The target is a DUF4136 domain-containing protein, a member of a family named for a domain of unknown function, and the sequence used here may be just one domain of it. The binder is a nanobody, a single antibody domain that reaches its target mainly through three loops, CDR1, CDR2 and CDR3. Everything below, structures and outcomes alike, was computed; nothing was measured at the bench, so whether any of these designs really binds is unknown.

Target sequence: MTYAKAVVSACLLLSLCQCDKVMSALKPAKAPPGPFAYTLRLDMTPAAAARMKEKDYHLNVHAFYYGRAVVPKAANADELNRIQLGYELNPFPADTRAMAMTGEGIDSRLFGQIEDEQPYVLITVYAVNRGNFENDMLTCNNYINQIAEVRKTAAVVRCHLQGEAG

Starting nanobody: EVQLLESGGGLVQPGGSLRLSCAASGRNFNRLVFAWFRQAPGKERELVSEILGLDTAKYADSVKGRFTISRDNSKNTLYLQMNSLKPEDTAVYYCNAQEPVGDRLKSYWGQGTLVTVSS

Residues are numbered sequentially along each chain. The site is mostly a face of β-strands, with loops at its edges. It mixes aromatic and greasy side chains (F64, Y87, Y120, L122, I144) with polar ones (T124, T139, N141, N142). Positive charges sit at R68, R82 and R158, and negative ones at E79 and D136 in the flanking loops. Each trial below changed the template, meaning the best design so far, and was compared with it.

Trial 1 made one swap in CDR1, N28T. The N28T variant is predicted to bind about as strongly as the template. N28 sat at the rim, only grazing the target's E134 and D136, and T28 kept just a faint touch on E134. Trading one small polar side chain for another at such a loose spot probably changes little. The template stayed as it was.

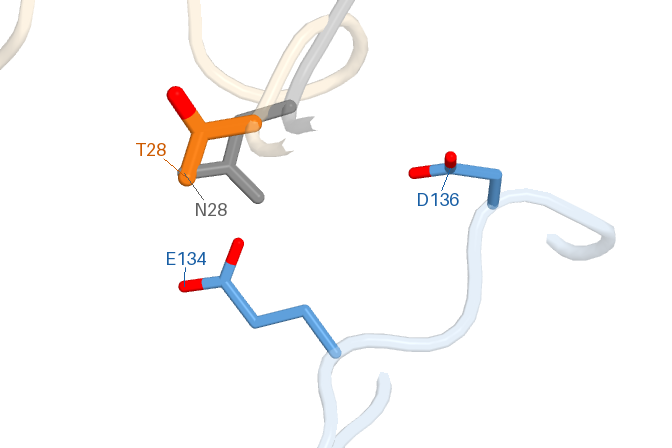
N28T in close-up, with the old side chain gray, the new one orange, and the target's E134 and D136 in blue. Dashes in these pictures mark polar contacts in a single prediction; some don't hold up in repeat predictions, and the text doesn't count them.

Trial 2 moved to CDR2 with L54E. Versus the template, the L54E variant is predicted to be the stronger binder. L54 had rested its greasy side chain against the target's R158. E54 forms a salt bridge with that arginine and also packs against N141. The likely reason is charge: a negative side chain suits R158 better than a neutral, oily one. E54 was carried forward.

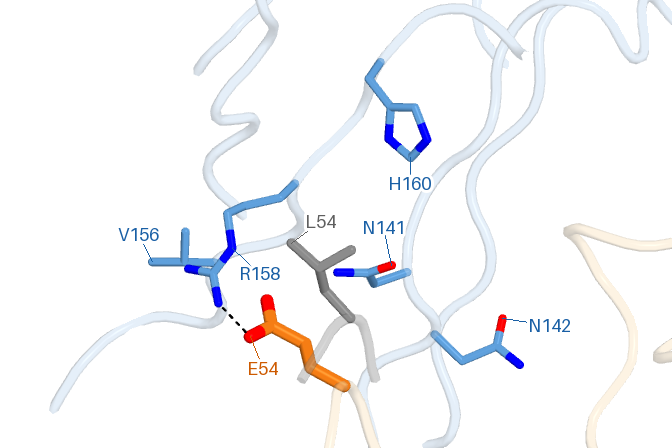
L54E in close-up, beside the target's N141, N142, V156, R158 and H160.

Trial 3 returned to CDR1 with N30S. The predicted effect of N30S is affinity-neutral. N30 had packed against the target's T139. S30 instead hydrogen-bonds through its side chain to the backbone of C140, and its own backbone pairs with that of N142. Serine is smaller but still polar, so the new hydrogen bonds may make up for the lost packing. N30 stayed in the template.

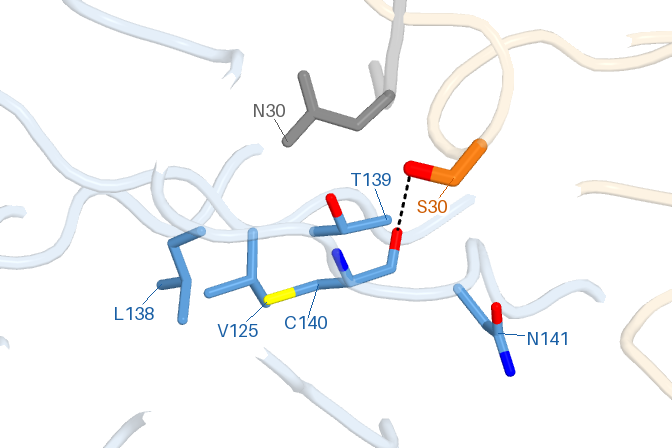
N30S in close-up, beside the target's V125, L138, T139, C140 and N141.

Trial 4 combined three swaps, one in each loop: N30S, G53N and D103G. In silico, the trio is not expected to alter affinity for the target. S30 made only light contacts this time. N53 gained a side-chain hydrogen bond to the backbone of I144, where G53 had no side chain to offer. G103 kept the backbone hydrogen bond to Q84 but lost D103's packing on Y87. Gains and losses may have cancelled, though the trio can't show which swap did what. None was kept.

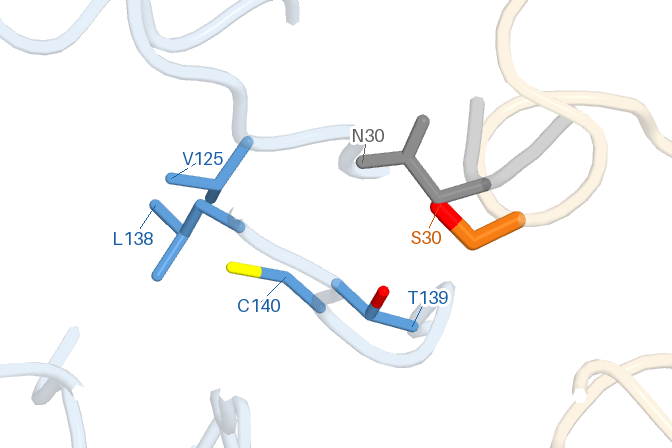
N30S, one of trial 4's three swaps, beside the target's V125, L138, T139 and C140.

Trial 5 tried V33A in CDR1 with G53N and K58R in CDR2. If the binder undergoes these three swaps together, its complex with the target is predicted to form far more readily. A33 gave up V33's packing on L122. N53 packed on Y143 and hydrogen-bonded to the backbone of I144. R58 packed on R68, despite the like charge that K58 had also faced. Around them, N30 gained hydrogen bonds to N141 and N142, while R31 lost its salt bridge with E134. The added polar and packing contacts in CDR2 may have helped, but the gain belongs to the set. All three swaps joined the template.

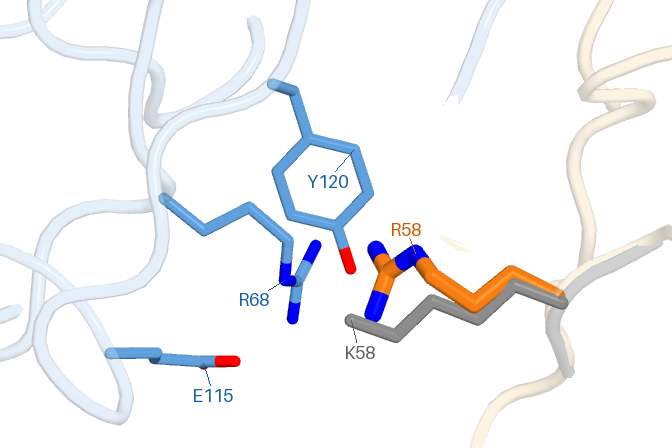
K58R, one of trial 5's three swaps, beside the target's R68, E115 and Y120, with the old binder laid onto the new pose.

Trial 6 tested D103F in CDR3. The D103F variant is predicted to bind about as strongly as the template. D103 had packed on the target's Y87 and made a backbone hydrogen bond to Q84. F103 kept the packing but lost the hydrogen bond. An aromatic side chain is at home beside a tyrosine, which may have covered the loss. D103 remained.

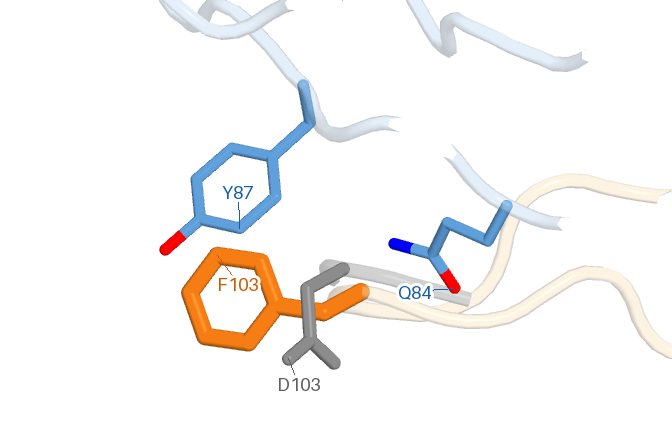
D103F in close-up, beside the target's Q84 and Y87.

Trial 7 put one swap in each loop: L32F, L52I and G102D. Versus the template, this variant is predicted to be the weaker binder, by a wide margin. F32 gained a backbone hydrogen bond to N142, and D102 kept the one G102 had made to H62. I52 still packed on I144 but lost its backbone pairing with that residue. Nearby, N53 no longer packed on Y143, nor E54 on R158. Isoleucine is branched close to the backbone, unlike leucine, which may disturb this stretch of CDR2, though the trial can't separate the three swaps. The template was unchanged.

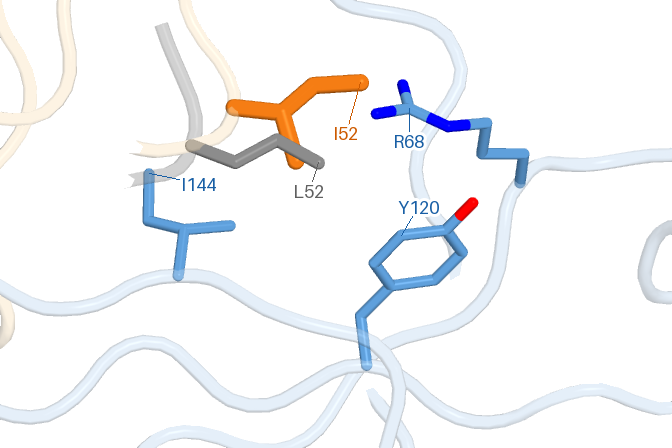
L52I, one of trial 7's three swaps, beside the target's R68, Y120 and I144.

Trial 8 made the single swap R27N, at the start of CDR1. The predicted effect of R27N is affinity-neutral. Neither R27 nor N27 held a steady contact with the target, although D136 lies nearby. Removing a positive charge that isn't firmly engaged probably costs little. R27 stayed.

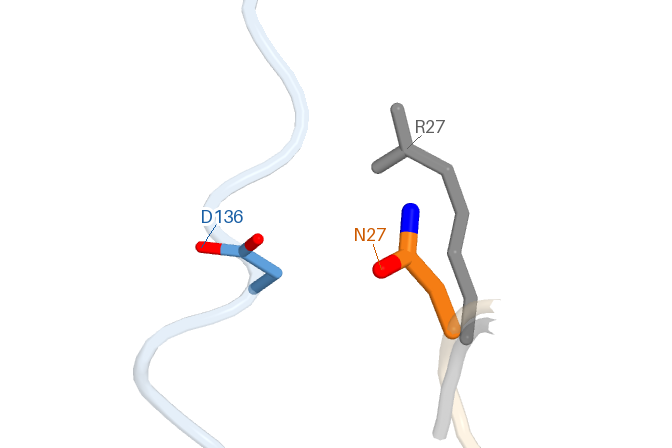
R27N in close-up, beside the target's D136.

Trial 9 joined N30S in CDR1 to D103P and K106Y in CDR3. In silico, the three swaps together are expected to lower affinity for the target. S30 packed on N141 and kept its backbone pairing with N142, but lost N30's packing on T139 and its side-chain hydrogen bond to N141. P103 preserved both of D103's contacts, and position 106 had no steady contact either way. The loss of polar contact at position 30 may contribute, yet N30S alone had been neutral on an earlier template, so the cause stays open. None of the swaps was kept.

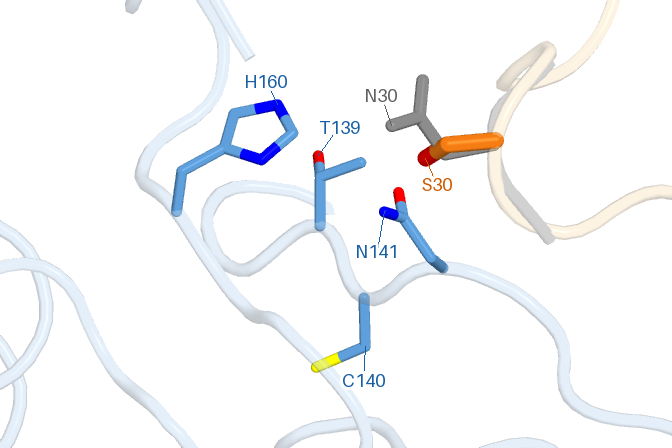
N30S, one of trial 9's three swaps, beside the target's T139, C140, N141 and H160.

Trial 10 again touched all three loops, with R27H, L52Y and P100H. If the binder undergoes these swaps, its complex with the target is predicted to form far less readily. H27, like R27, held nothing steadily. Y52 kept L52's contacts with I144 and added packing on Y120. H100 exchanged P100's contact with L122 for one with F64. Elsewhere, N53 lost its hydrogen bond to I144 and E54 its packing on R158. The bulk of tyrosine may have pushed its CDR2 neighbours out of place, but the combination hides which swap did the damage. The template held.

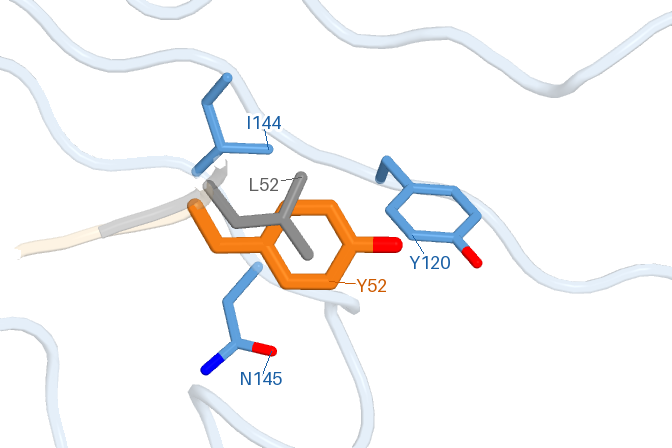
L52Y, one of trial 10's three swaps, beside the target's Y120, I144 and N145.

Trial 11 looked at position 100 alone, in CDR3, with P100N. The P100N variant is predicted to be a stronger binder than the template. P100 had packed on the target's H62, L122 and T124. N100 gave up L122 but kept the other two and added a side-chain hydrogen bond to H62. A polar side chain can bond with histidine in a way proline's cannot, which is the likely benefit. N100 joined the template.

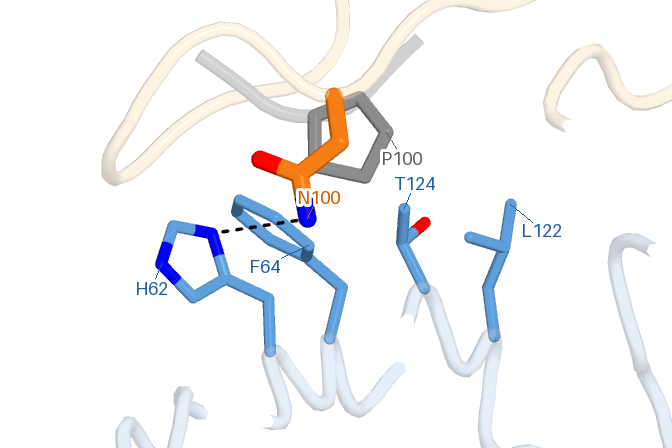
P100N in close-up, beside the target's H62, F64, L122 and T124.

Trial 12 tested R31Q in CDR1. Versus the template, the R31Q variant is predicted to be an equally good binder. R31's side chain had hydrogen-bonded to the backbone of N135 and L138. Q31 reached the backbone of V125 instead, while packing on T124 and a backbone hydrogen bond to N142 carried over. Both side chains are long and polar, so one may stand in for the other. R31 was retained.

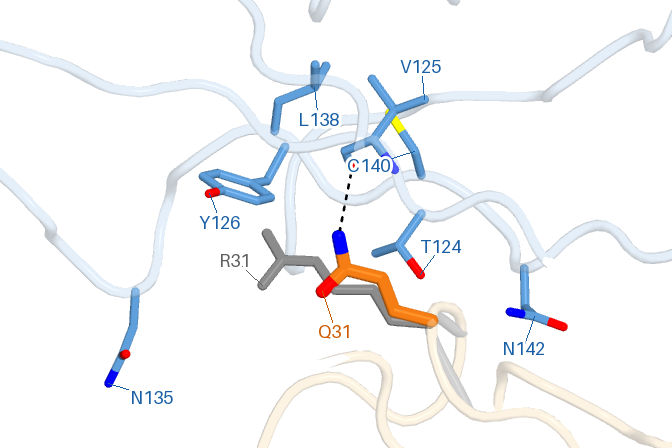
R31Q in close-up, beside the target's T124, V125, Y126, N135, L138, C140 and N142.

Trial 13 made one swap in CDR2, R58K. The predicted effect of R58K is affinity-reducing. The listed contacts at this position did not change: K58, like R58, packed on the target's R68 with a like charge close by. R31's backbone hydrogen bond to N142 was lost. Arginine's larger, flatter end group may simply pack better here than lysine's, but the contacts don't settle it. R58 stayed.

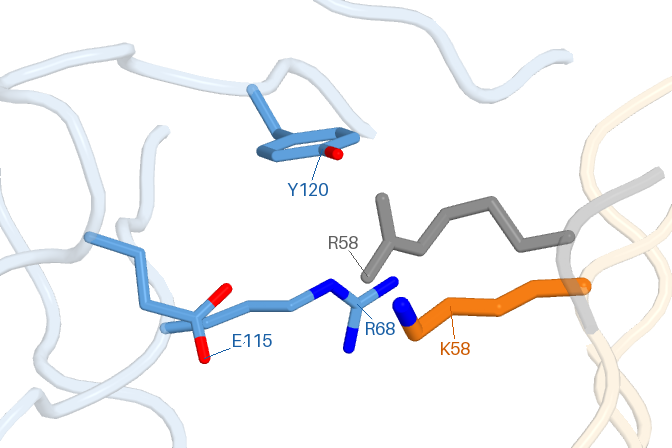
R58K in close-up, beside the target's R68, E115 and Y120.

Trial 14 changed position 52 by itself, with L52G. In silico, L52G is expected to lower affinity for the target, and by a large amount. L52 had packed on I144 and paired with it backbone to backbone; G52 barely met it. N53 also lost its contacts with Y143 and I144, and E54 its packing on R158. Glycine has no side chain to fill the greasy spot beside I144, which probably explains much of the loss. L52 remained.

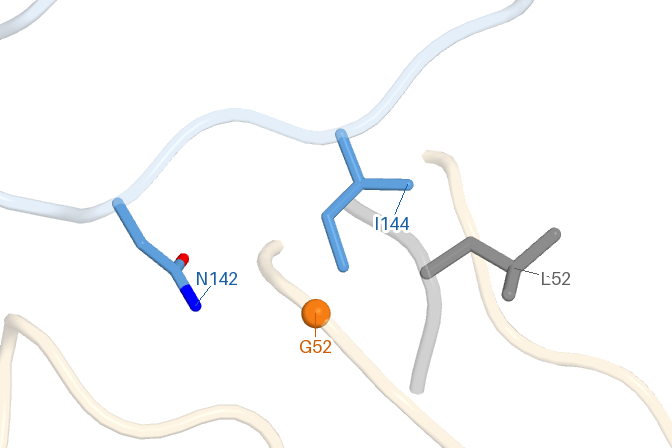
L52G in close-up, beside the target's N142 and I144, with the old binder laid onto the new pose.

Trial 15 combined N28Q in CDR1, N53D in CDR2 and R104Y in CDR3. If the binder undergoes all three, its complex with the target is predicted to form less readily. Q28 gained hydrogen bonds to T139 and the backbone of L138, and Y104 still made only light contact. D53, however, lost N53's packing on Y143 and its hydrogen bond to I144. That loss may outweigh the gains at position 28, though the swaps weren't tested apart. The template was left alone.

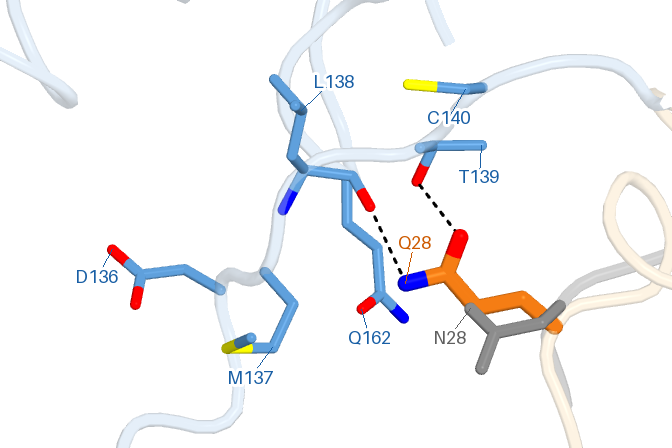
N28Q, one of trial 15's three swaps, beside the target's D136, M137, L138, T139, C140 and Q162.

The best design overall is therefore the one set in trial 11, carrying V33A, G53N, L54E, K58R and P100N. It is predicted to bind far more strongly than the starting nanobody.

Best design: EVQLLESGGGLVQPGGSLRLSCAASGRNFNRLAFAWFRQAPGKERELVSEILNEDTARYADSVKGRFTISRDNSKNTLYLQMNSLKPEDTAVYYCNAQENVGDRLKSYWGQGTLVTVSS

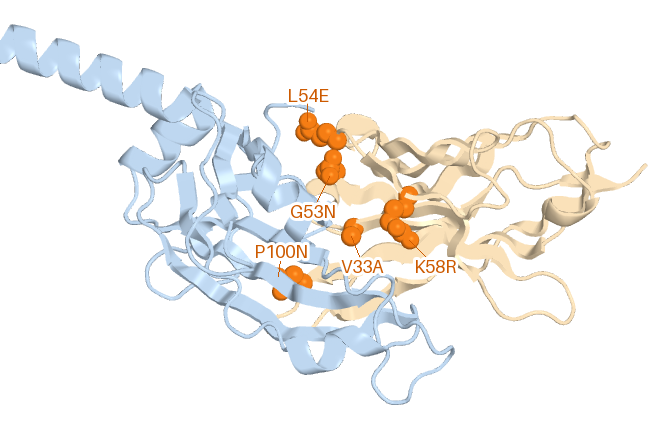
The whole complex of the best design, target in pale blue and binder in pale orange, with the side chains that differ from the start as orange spheres.

What the predictions favor for this target is a CDR2 that matches it closely. Position 52 wants leucine, packed on I144: glycine alone was far worse, and isoleucine and tyrosine each appeared in sets that were far worse. Position 54 wants a negative charge to meet R158. Position 58 favors arginine over lysine. Asparagine at 53 looks suited to Y143 and the backbone of I144, but it was never tested alone; it came in with one strong set and made no difference in another.

In CDR3, position 100 favors a small polar side chain that can hydrogen-bond to H62, as asparagine does. L105, never varied, packs on F64 and L122 and suggests a place for a greasy side chain. Position 103 seems tolerant, since phenylalanine was neutral there, though proline came in a weaker set.

CDR1 looks more forgiving: single swaps at 27, 28, 30 and 31 made little predicted difference. Alanine at 33 arrived only as part of a set, so its own value is unknown.

The things to avoid are emptying or reshaping the leucine spot at 52, and placing an oily side chain against R158 where an acid could go. It's also unwise to count contacts as proof, since several variants gained some and were still predicted to be weaker binders.